Nanobody variants against an HdeA/HdeB family protein

The nanobody studied here covers a mostly helical surface of an HdeA/HdeB family protein from Rhodobacterales, where aromatic and aliphatic side chains lie among glutamines and glutamates beside a short loop.

Target sequence: MRVLAMIAVIGMTASGSVAQDVDKCALTETWFNAAVQARLDGDTIGTVRRALRKDMDRTAAEQLAEFVFALPEEALTPEVAKAARTQCEAL

Starting nanobody: QLQLVESGGGLVQAGGSLRLSCTASGSTGVMGWFRQGPGKEREFVAYISSTLGWTYYADSVKGRFTISRDNAKNTLYLQMNSLKSEDTAVYYCAATRRGYGEFDVWGKGTRVTVSS

Structure prediction before any mutation:
């Protein structure tokens, strides 16, 4: 089971739902975790970027994929996604 | 050809502050700071995304250092507060090219010395 498919299932139902406007920051954490896992699974940056574009615009997908793929290997942990969520919540 | 030039290094007392700058000659993807202390391997300090404001810091600098960028000036910053002797290093600016996930453009570095 691919982590990218799990993103599609968990985070994709935002359109048209009032309940979905509450937690974009939790979605951000989900997206970062999935991108990290995809890199660990050996997916290419292009594959990850294309999968992310199902849920976000081209700019966001490109930058999220770039950011995750630029990390050192020791930083490929859930802490990256937590940091992204915290930054989102502080906006 | 994309070039990165650091500035702002110098001598500062422990507990002090210093601000590093890095000017890029053109568009970049992710930008970051790395450092290499005496007798040590180069290590990650902080990264920042192109325009969306995502950042990531090494544990050793969290809460003390702040990375930022001004894309109108093609300039990356590192605000370093509460400096410690362990922060003594040559600091390098680095960037990915847009759409790529590897830091393949590097500056020559700027030296920071923190005295006790």
């Amino acid at each position: 089971m691919r982590v990218l498919a799990m993103i599609a299932v968990i985070g994709m139902t935002a359109s048209g739902s009032v309940a979905q406007d509450v937690d974009k920051c939790a979605l951000t954490e989900t997206w970062f975790n999935a991108a990290v896992q995809a890199r660990l699974d050996g997916d290419t940056i292009g594959t990850v970027r294309r999968a992310l574009r199902k849920d976000m615009d081209r700019t966001a997908a490109e930058q999220l994929a770039e950011f995750v793929f630029a990390l050192p290997e020791e930083a490929l942990t859930p802490e990256v996604a937590k940091a992204a969520r915290t930054q989102c919540e502080a906006l | 050809q994309l070039q990165l030039v650091e500035s702002g290094g110098g001598l500062v007392q422990a507990g002090g502050s210093l601000r590093l700058s890095c000017t890029a000659s053109g568009s970049t993807g992710v930008m970051g700071w790395f450092r290499q202390g005496p007798g040590k391997e180069r290590e990650f300090v902080a990264y920042i995304s192109s325009t969306l404001g995502w950042t990531y810091y090494a544990d050793s600098v969290k809460g003390r250092f702040t990375i930022s960028r001004d894309n109108a000036k093609n300039t990356l910053y590192l605000q370093m507060n509460s400096l410690k002797s362990e922060d003594t290093a040559v600091y390098y600016c680095a960037a990915t090219r847009r759409g790529y996930g590897e830091f393949d453009v590097w500056g020559k570095g700027t030296r920071v010395t923190v005295s006790s």

All structures and effects of sequence changes come from computational prediction, not measurement. Residues are numbered sequentially along each chain, not by an antibody scheme. Every change is in the binder, and each variant is compared with the baseline, the best design so far.

1. Q: Val30 rests on target Glu66, Phe67 and Ala70, Leu52 on target Ala60 and Gln63, and Trp54 on target Phe32, Gln63, Leu64 and Phe67. What do Val30Asn, Leu52Gln and Trp54Leu do? A: They are expected to hurt badly, and no reliable binding pose emerges. Shrinking or polarizing three hydrophobic side chains probably removes too much packing.

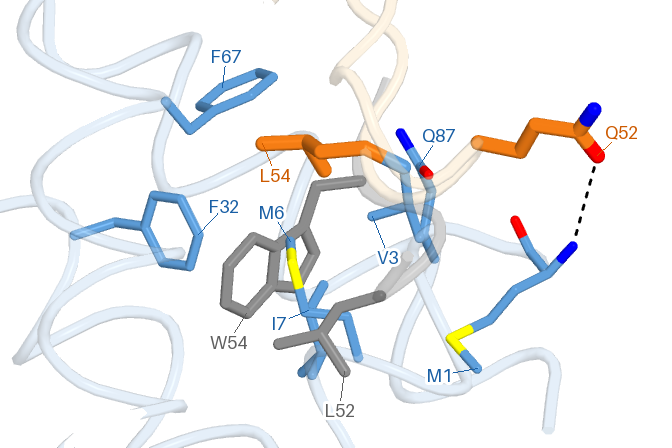
Trp54Leu and Leu52Gln, with old side chains gray, new ones orange, and target residues, including Phe32, Phe67 and Gln87, blue. These views use one predicted model apiece and draw its polar contacts as dashes; only those that persist from model to model count as bonds in the text.

2. Q: Thr51 hydrogen-bonds to target Gln63, while Tyr100 grazes target Ile45 and Glu66. What follows from Thr51Ser and Tyr100Ser? A: The predicted effect is neutral. Serine keeps the hydroxyl and the bonds at 51, and position 100 stays peripheral, which may explain the tolerance.

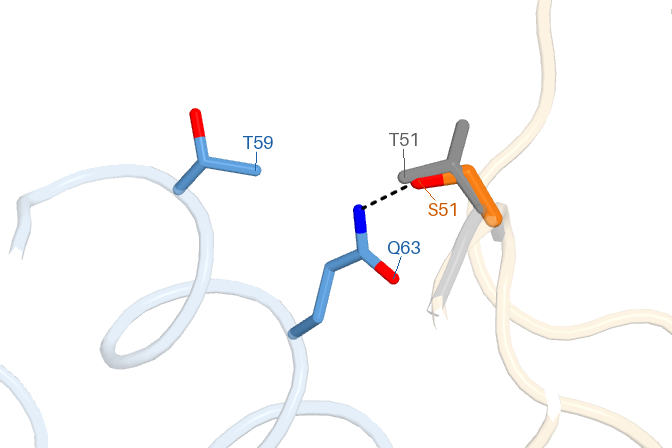
Thr51Ser with target Thr59 and Gln63.

3. Q: Gly53 skims target Gln87, the Gly99 backbone bonds to target Glu66, and Tyr100 brushes target Ile45 and Glu66. How do Gly53Lys, Gly99Arg and Tyr100His fare? A: The set is expected to hurt. Arg99 keeps the bond and meets target Glu62, but lies near target Arg49, suggesting charge repulsion. Lys53 and His100 make only marginal contact.

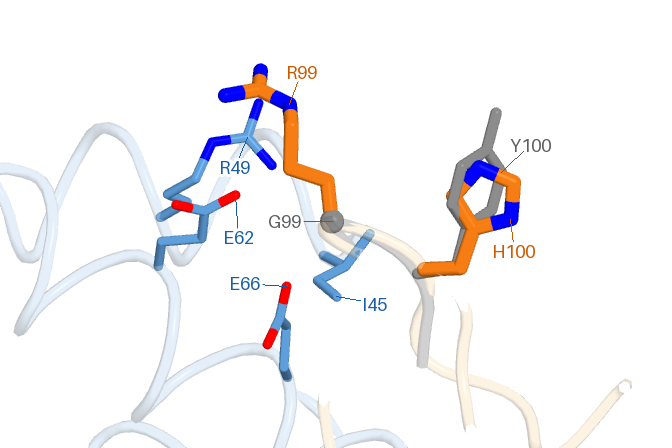
Gly99Arg and Tyr100His with target Ile45, Arg49, Glu62 and Glu66.

4. Q: Ser50 lies against target Gln63 with a backbone hydrogen bond, and Arg98 forms a salt bridge with target Glu62. What about Ser50Ala with Arg98Pro? A: The predicted effect is positive, and this becomes the baseline. Ala50 still touches target Gln63, but the bond and salt bridge are gone, so these contacts do not explain the gain. Proline may stiffen the binder's loop.

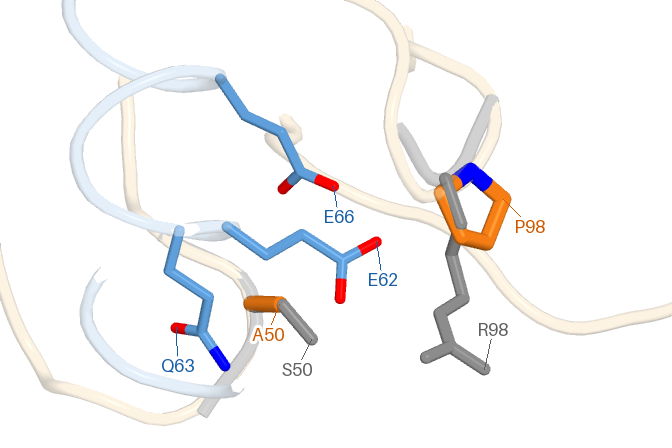
Ser50Ala and Arg98Pro with target Glu62, Gln63 and Glu66.

5. Q: Val30 contacts target Glu66, Phe67 and Ala70, and Ala50 contacts target Gln63. What comes of Val30Thr and Ala50Gly? A: Together they are expected to hurt. Thr30 loses target Ala70, Gly50 hardly reaches target Gln63, and binder Tyr56 trades target Leu71 for Ala83. Reduced nonpolar packing is a plausible cause.

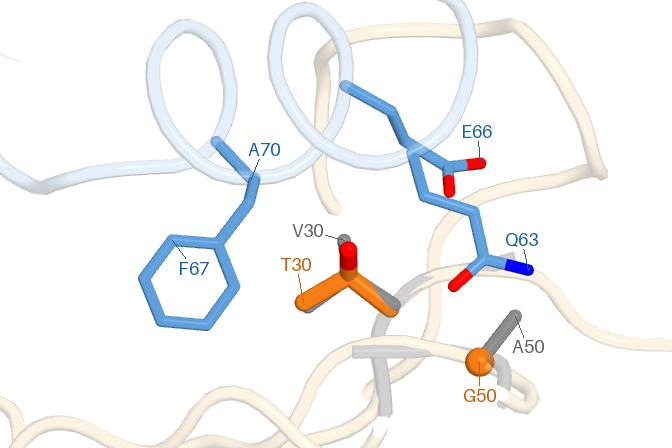
Val30Thr and Ala50Gly with target Gln63, Glu66, Phe67 and Ala70.

6. Q: Val30 sits on target Glu66, Phe67 and Ala70, Ile48 grazes that phenylalanine, and Gly101 bonds backbone to backbone with that alanine. How do Val30Gln, Ile48Val and Gly101Asn compare? A: Their predicted effect is strongly negative, leaving the binder's placement uncertain. Larger polar residues at 30 and 101 may not fit around target Ala70.

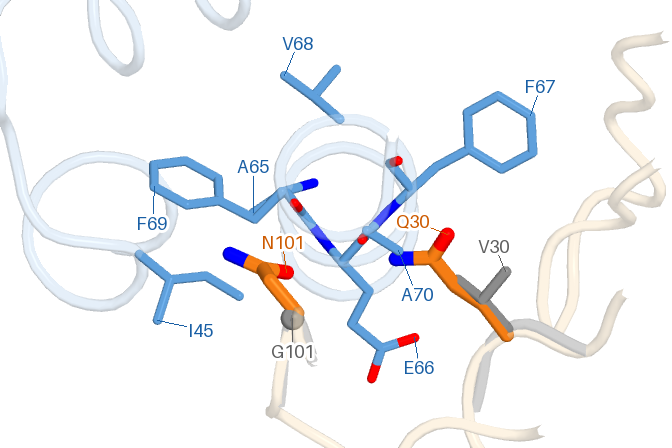
Gly101Asn and Val30Gln, overlaid on the baseline pose, with target residues including Glu66, Phe67 and Ala70.

7. Q: Tyr100 has only glancing contact with target Ile45 and Glu66. What does Tyr100Thr do? A: It is expected to make little difference and is not kept. Thr100 is equally peripheral, the likely reason, although binder Gly99 loses a backbone bond to target Glu62.

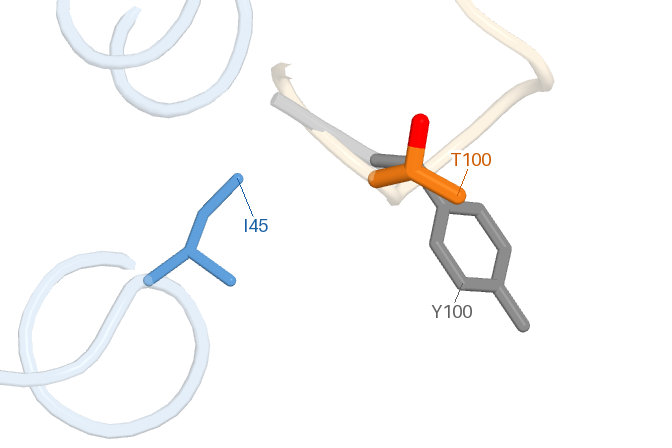
Tyr100Thr with target Ile45.

8. Q: Leu52 leans on target Ala60 and Gln63, and Gly101 bonds to target Ala70. What happens with Leu52Tyr and Gly101Met? A: The pair is expected to hurt greatly, and the complex cannot be modelled reliably. Added bulk at either site could be responsible, though replacing Gly101 is shared with variant 6.

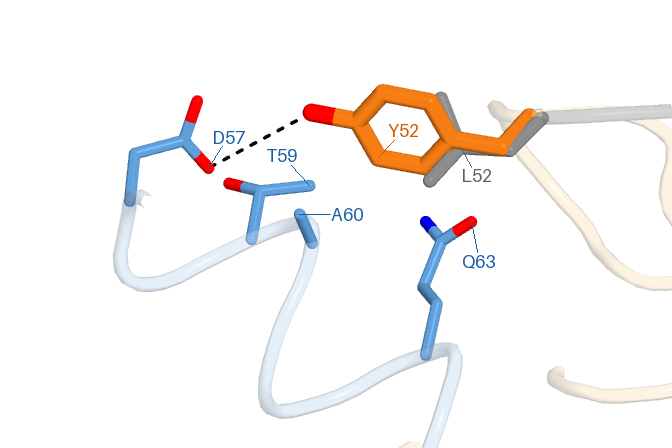
Leu52Tyr with target Asp57, Thr59, Ala60 and Gln63.

9. Q: Thr51 bonds to target Gln63, and Tyr100 skims target Ile45 and Glu66. What is the effect of Thr51Ser with Tyr100His? A: Essentially none is predicted. The contacts persist, again suggesting that either small hydroxyl residue serves at 51.

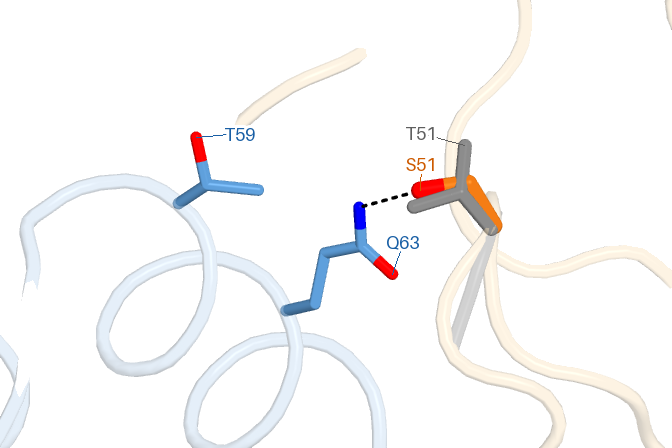
Thr51Ser beside target Thr59 and Gln63.

10. Q: Leu52 touches target Ala60 and Gln63, Glu102 has no consistent partner, and Phe103 rests on target Ala70. How do Leu52Glu, Glu102Asp and Phe103Pro fare? A: They are expected to help, and all three enter the baseline. Glu52 retains packing and a backbone bond with target Gln63, and Pro103 still meets target Ala70. Binder Tyr56 shifts from target Leu71 to Ala83, while binder Tyr47 and Ala50 lose some packing. The contacts offer no clear explanation, and no single change can be credited.

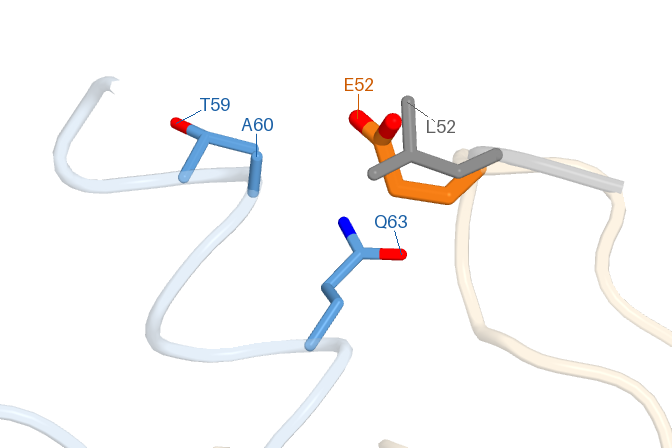
Leu52Glu with target Thr59, Ala60 and Gln63.

11. Q: Val30 still lies against target Glu66, Phe67 and Ala70. What does Val30Thr do alone? A: The predicted effect is negative. Thr30 keeps target Phe67 and Ala70 and exchanges packing on target Glu66 for a backbone bond. Since threonine resembles valine in shape, its hydroxyl probably suits this largely nonpolar spot less than a methyl does.

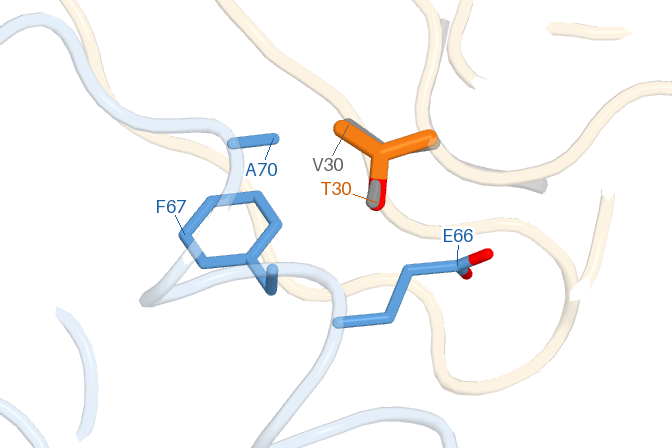
Val30Thr with target Glu66, Phe67 and Ala70.

12. Q: Trp54 covers target Phe32, Gln63, Leu64 and Phe67, and Gly101 bonds to target Ala70. What follows from Trp54Val and Gly101Trp? A: A large negative effect is predicted, with no dependable pose. Valine probably cannot fill the space the indole leaves, and tryptophan at 101 may collide with the target helix.

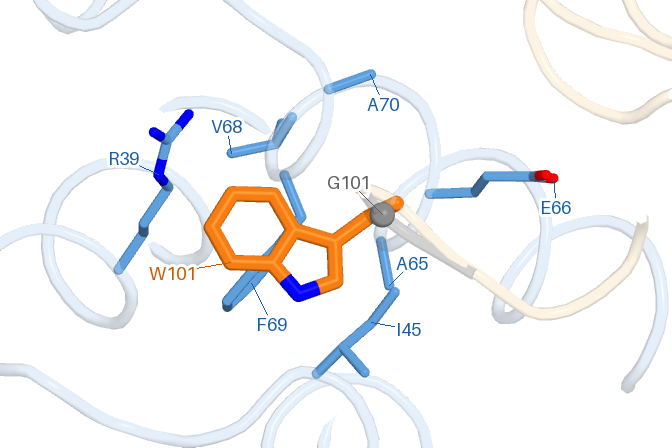
Gly101Trp, overlaid on the baseline pose, with target residues including Glu66, Phe69 and Ala70.

13. Q: Ala50 now only brushes target Gln63, as Arg97 and Pro98 do target Glu66. What about Ala50Gly, Arg97Ser and Pro98Glu? A: This variant is expected to hurt severely. Gly50 stays marginal, and Ser97 and Glu98 find no stable partner. Binder Gly101 loses its bond to target Ala70, and binder Trp54 moves from target Gln63 and Leu64 toward Thr28 and Ala84. A looser, more acidic loop near target glutamates may unsettle the interface.

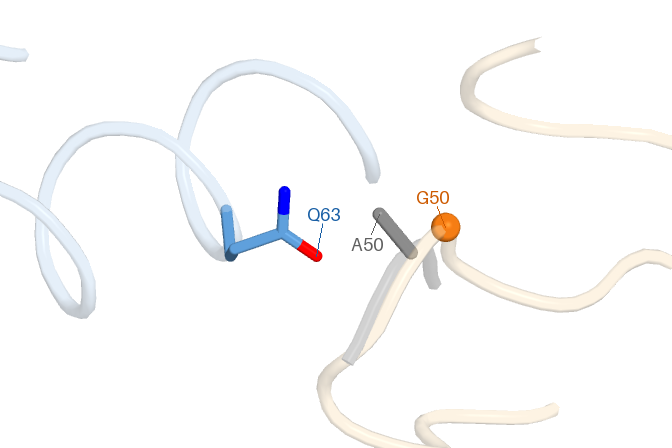
Ala50Gly with target Gln63.

14. Q: Tyr47 presses on target Phe67, Ala70 and Leu71 and hydrogen-bonds to that alanine's backbone. How does Tyr47Phe compare? A: The predicted effect is neutral, and tyrosine stays. Phe47 loses the bond but keeps the packing and adds target Pro72, while contacts shift at binder Phe44, Glu52 and Trp54. The ring seems to matter more than its hydroxyl.

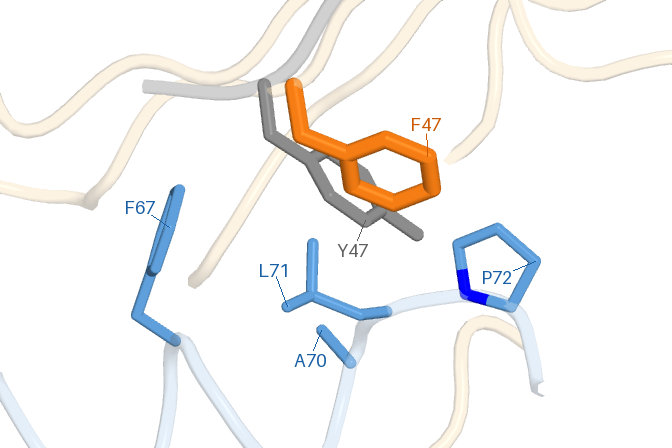
Tyr47Phe with target Phe67, Ala70, Leu71 and Pro72.

15. Q: Gly29 grazes target Glu66, while Val30 and Trp54 lie on target Phe67 and its neighbors. What do Gly29Asn, Val30Thr and Trp54Leu do? A: They are expected to hurt heavily, and no trustworthy pose results. Val30Thr is already unfavorable alone, and losing the broad Trp54 ring or the flexibility of Gly29 may compound it.

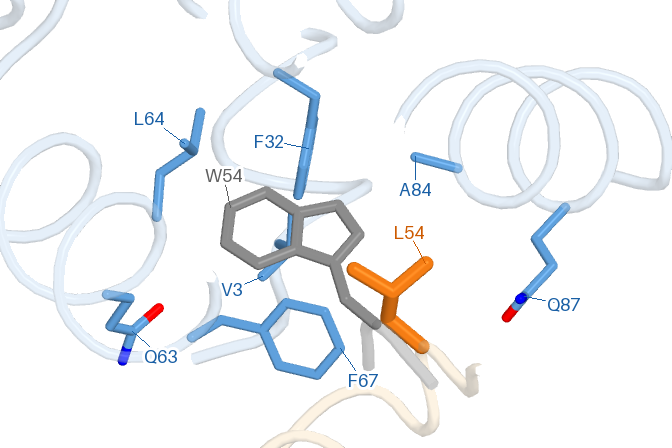
Trp54Leu with target residues including Phe32, Gln63, Leu64 and Phe67.

16. Q: Ser49 touches target Phe67, Tyr56 spans target Phe67, Ala75, Glu79, Val80 and Ala83, and Gly101 bonds to target Ala70. What comes of Ser49Phe, Tyr56Glu and Gly101Tyr? A: The predicted effect is sharply negative, with the binding arrangement unresolved. Two new rings may crowd the interface, while Glu56 would bring charge to a mostly nonpolar patch beside target Glu79.

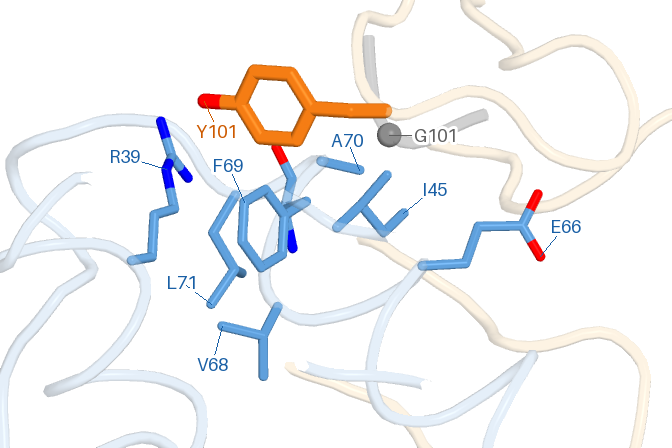
Gly101Tyr, overlaid on the baseline pose, with target residues including Glu66, Phe69 and Ala70.

17. Q: Tyr100 still skims target Ile45 and Glu66. What does Tyr100Thr do on the present baseline? A: Here it is expected to help, and it is kept. Thr100 makes the same faint contacts, so they do not explain the gain. The contrast with variant 7 may reflect the nearby binder residues Asp102 and Pro103, or variability in the prediction.

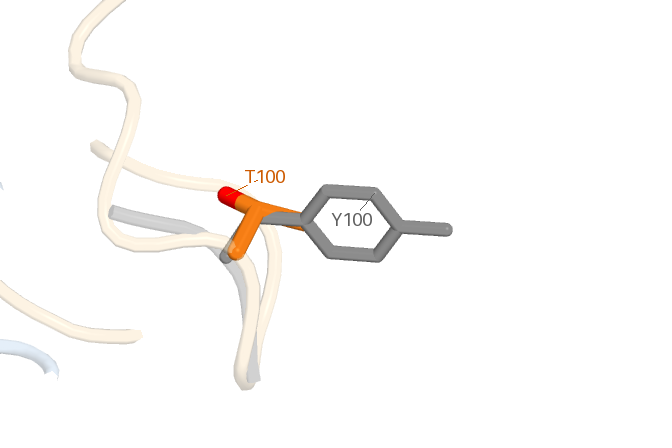
Close-up of Tyr100Thr.

Variant 17 is the best design overall, with a strongly positive predicted effect relative to the start. It carries Ser50Ala, Leu52Glu, Arg98Pro, Tyr100Thr, Glu102Asp and Phe103Pro, and its interface is modelled with confidence.

Final nanobody: QLQLVESGGGLVQAGGSLRLSCTASGSTGVMGWFRQGPGKEREFVAYISATEGWTYYADSVKGRFTISRDNAKNTLYLQMNSLKSEDTAVYYCAATRPGTGDPDVWGKGTRVTVSS

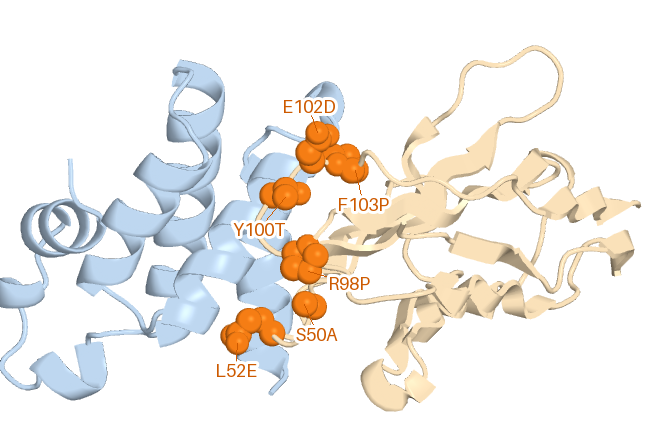
The final complex, with the target pale blue, the binder pale orange, and side chains that differ from the start as orange spheres.

The predictions favor a binder that surrounds target Phe67 and Ala70 with hydrophobic side chains: valine at 30, tyrosine or phenylalanine at 47, and the large rings of Trp54 and Tyr56. They also favor glycine at 101, bonded to the backbone of target Ala70. The evidence for 54, 56 and 101 is less direct, since these change only alongside other positions.

Around this core, the favored design hydrogen-bonds to target Gln63 through Thr51 (serine also serves) and the Glu52 backbone, to target Gln87 through Thr55, and to target Glu66 through Thr96 and Gly99. Prolines at 98 and 103 belong to favorable combinations, and position 100 accepts several smaller polar residues, with threonine preferred over tyrosine in the final setting. The predictions argue against polarity at 30 and, from combined changes, against losing the rings at 54 or 56, any side chain at 101, glycine at 50, a more acidic stretch at 97 and 98, and positive charge at 99 near target Arg49.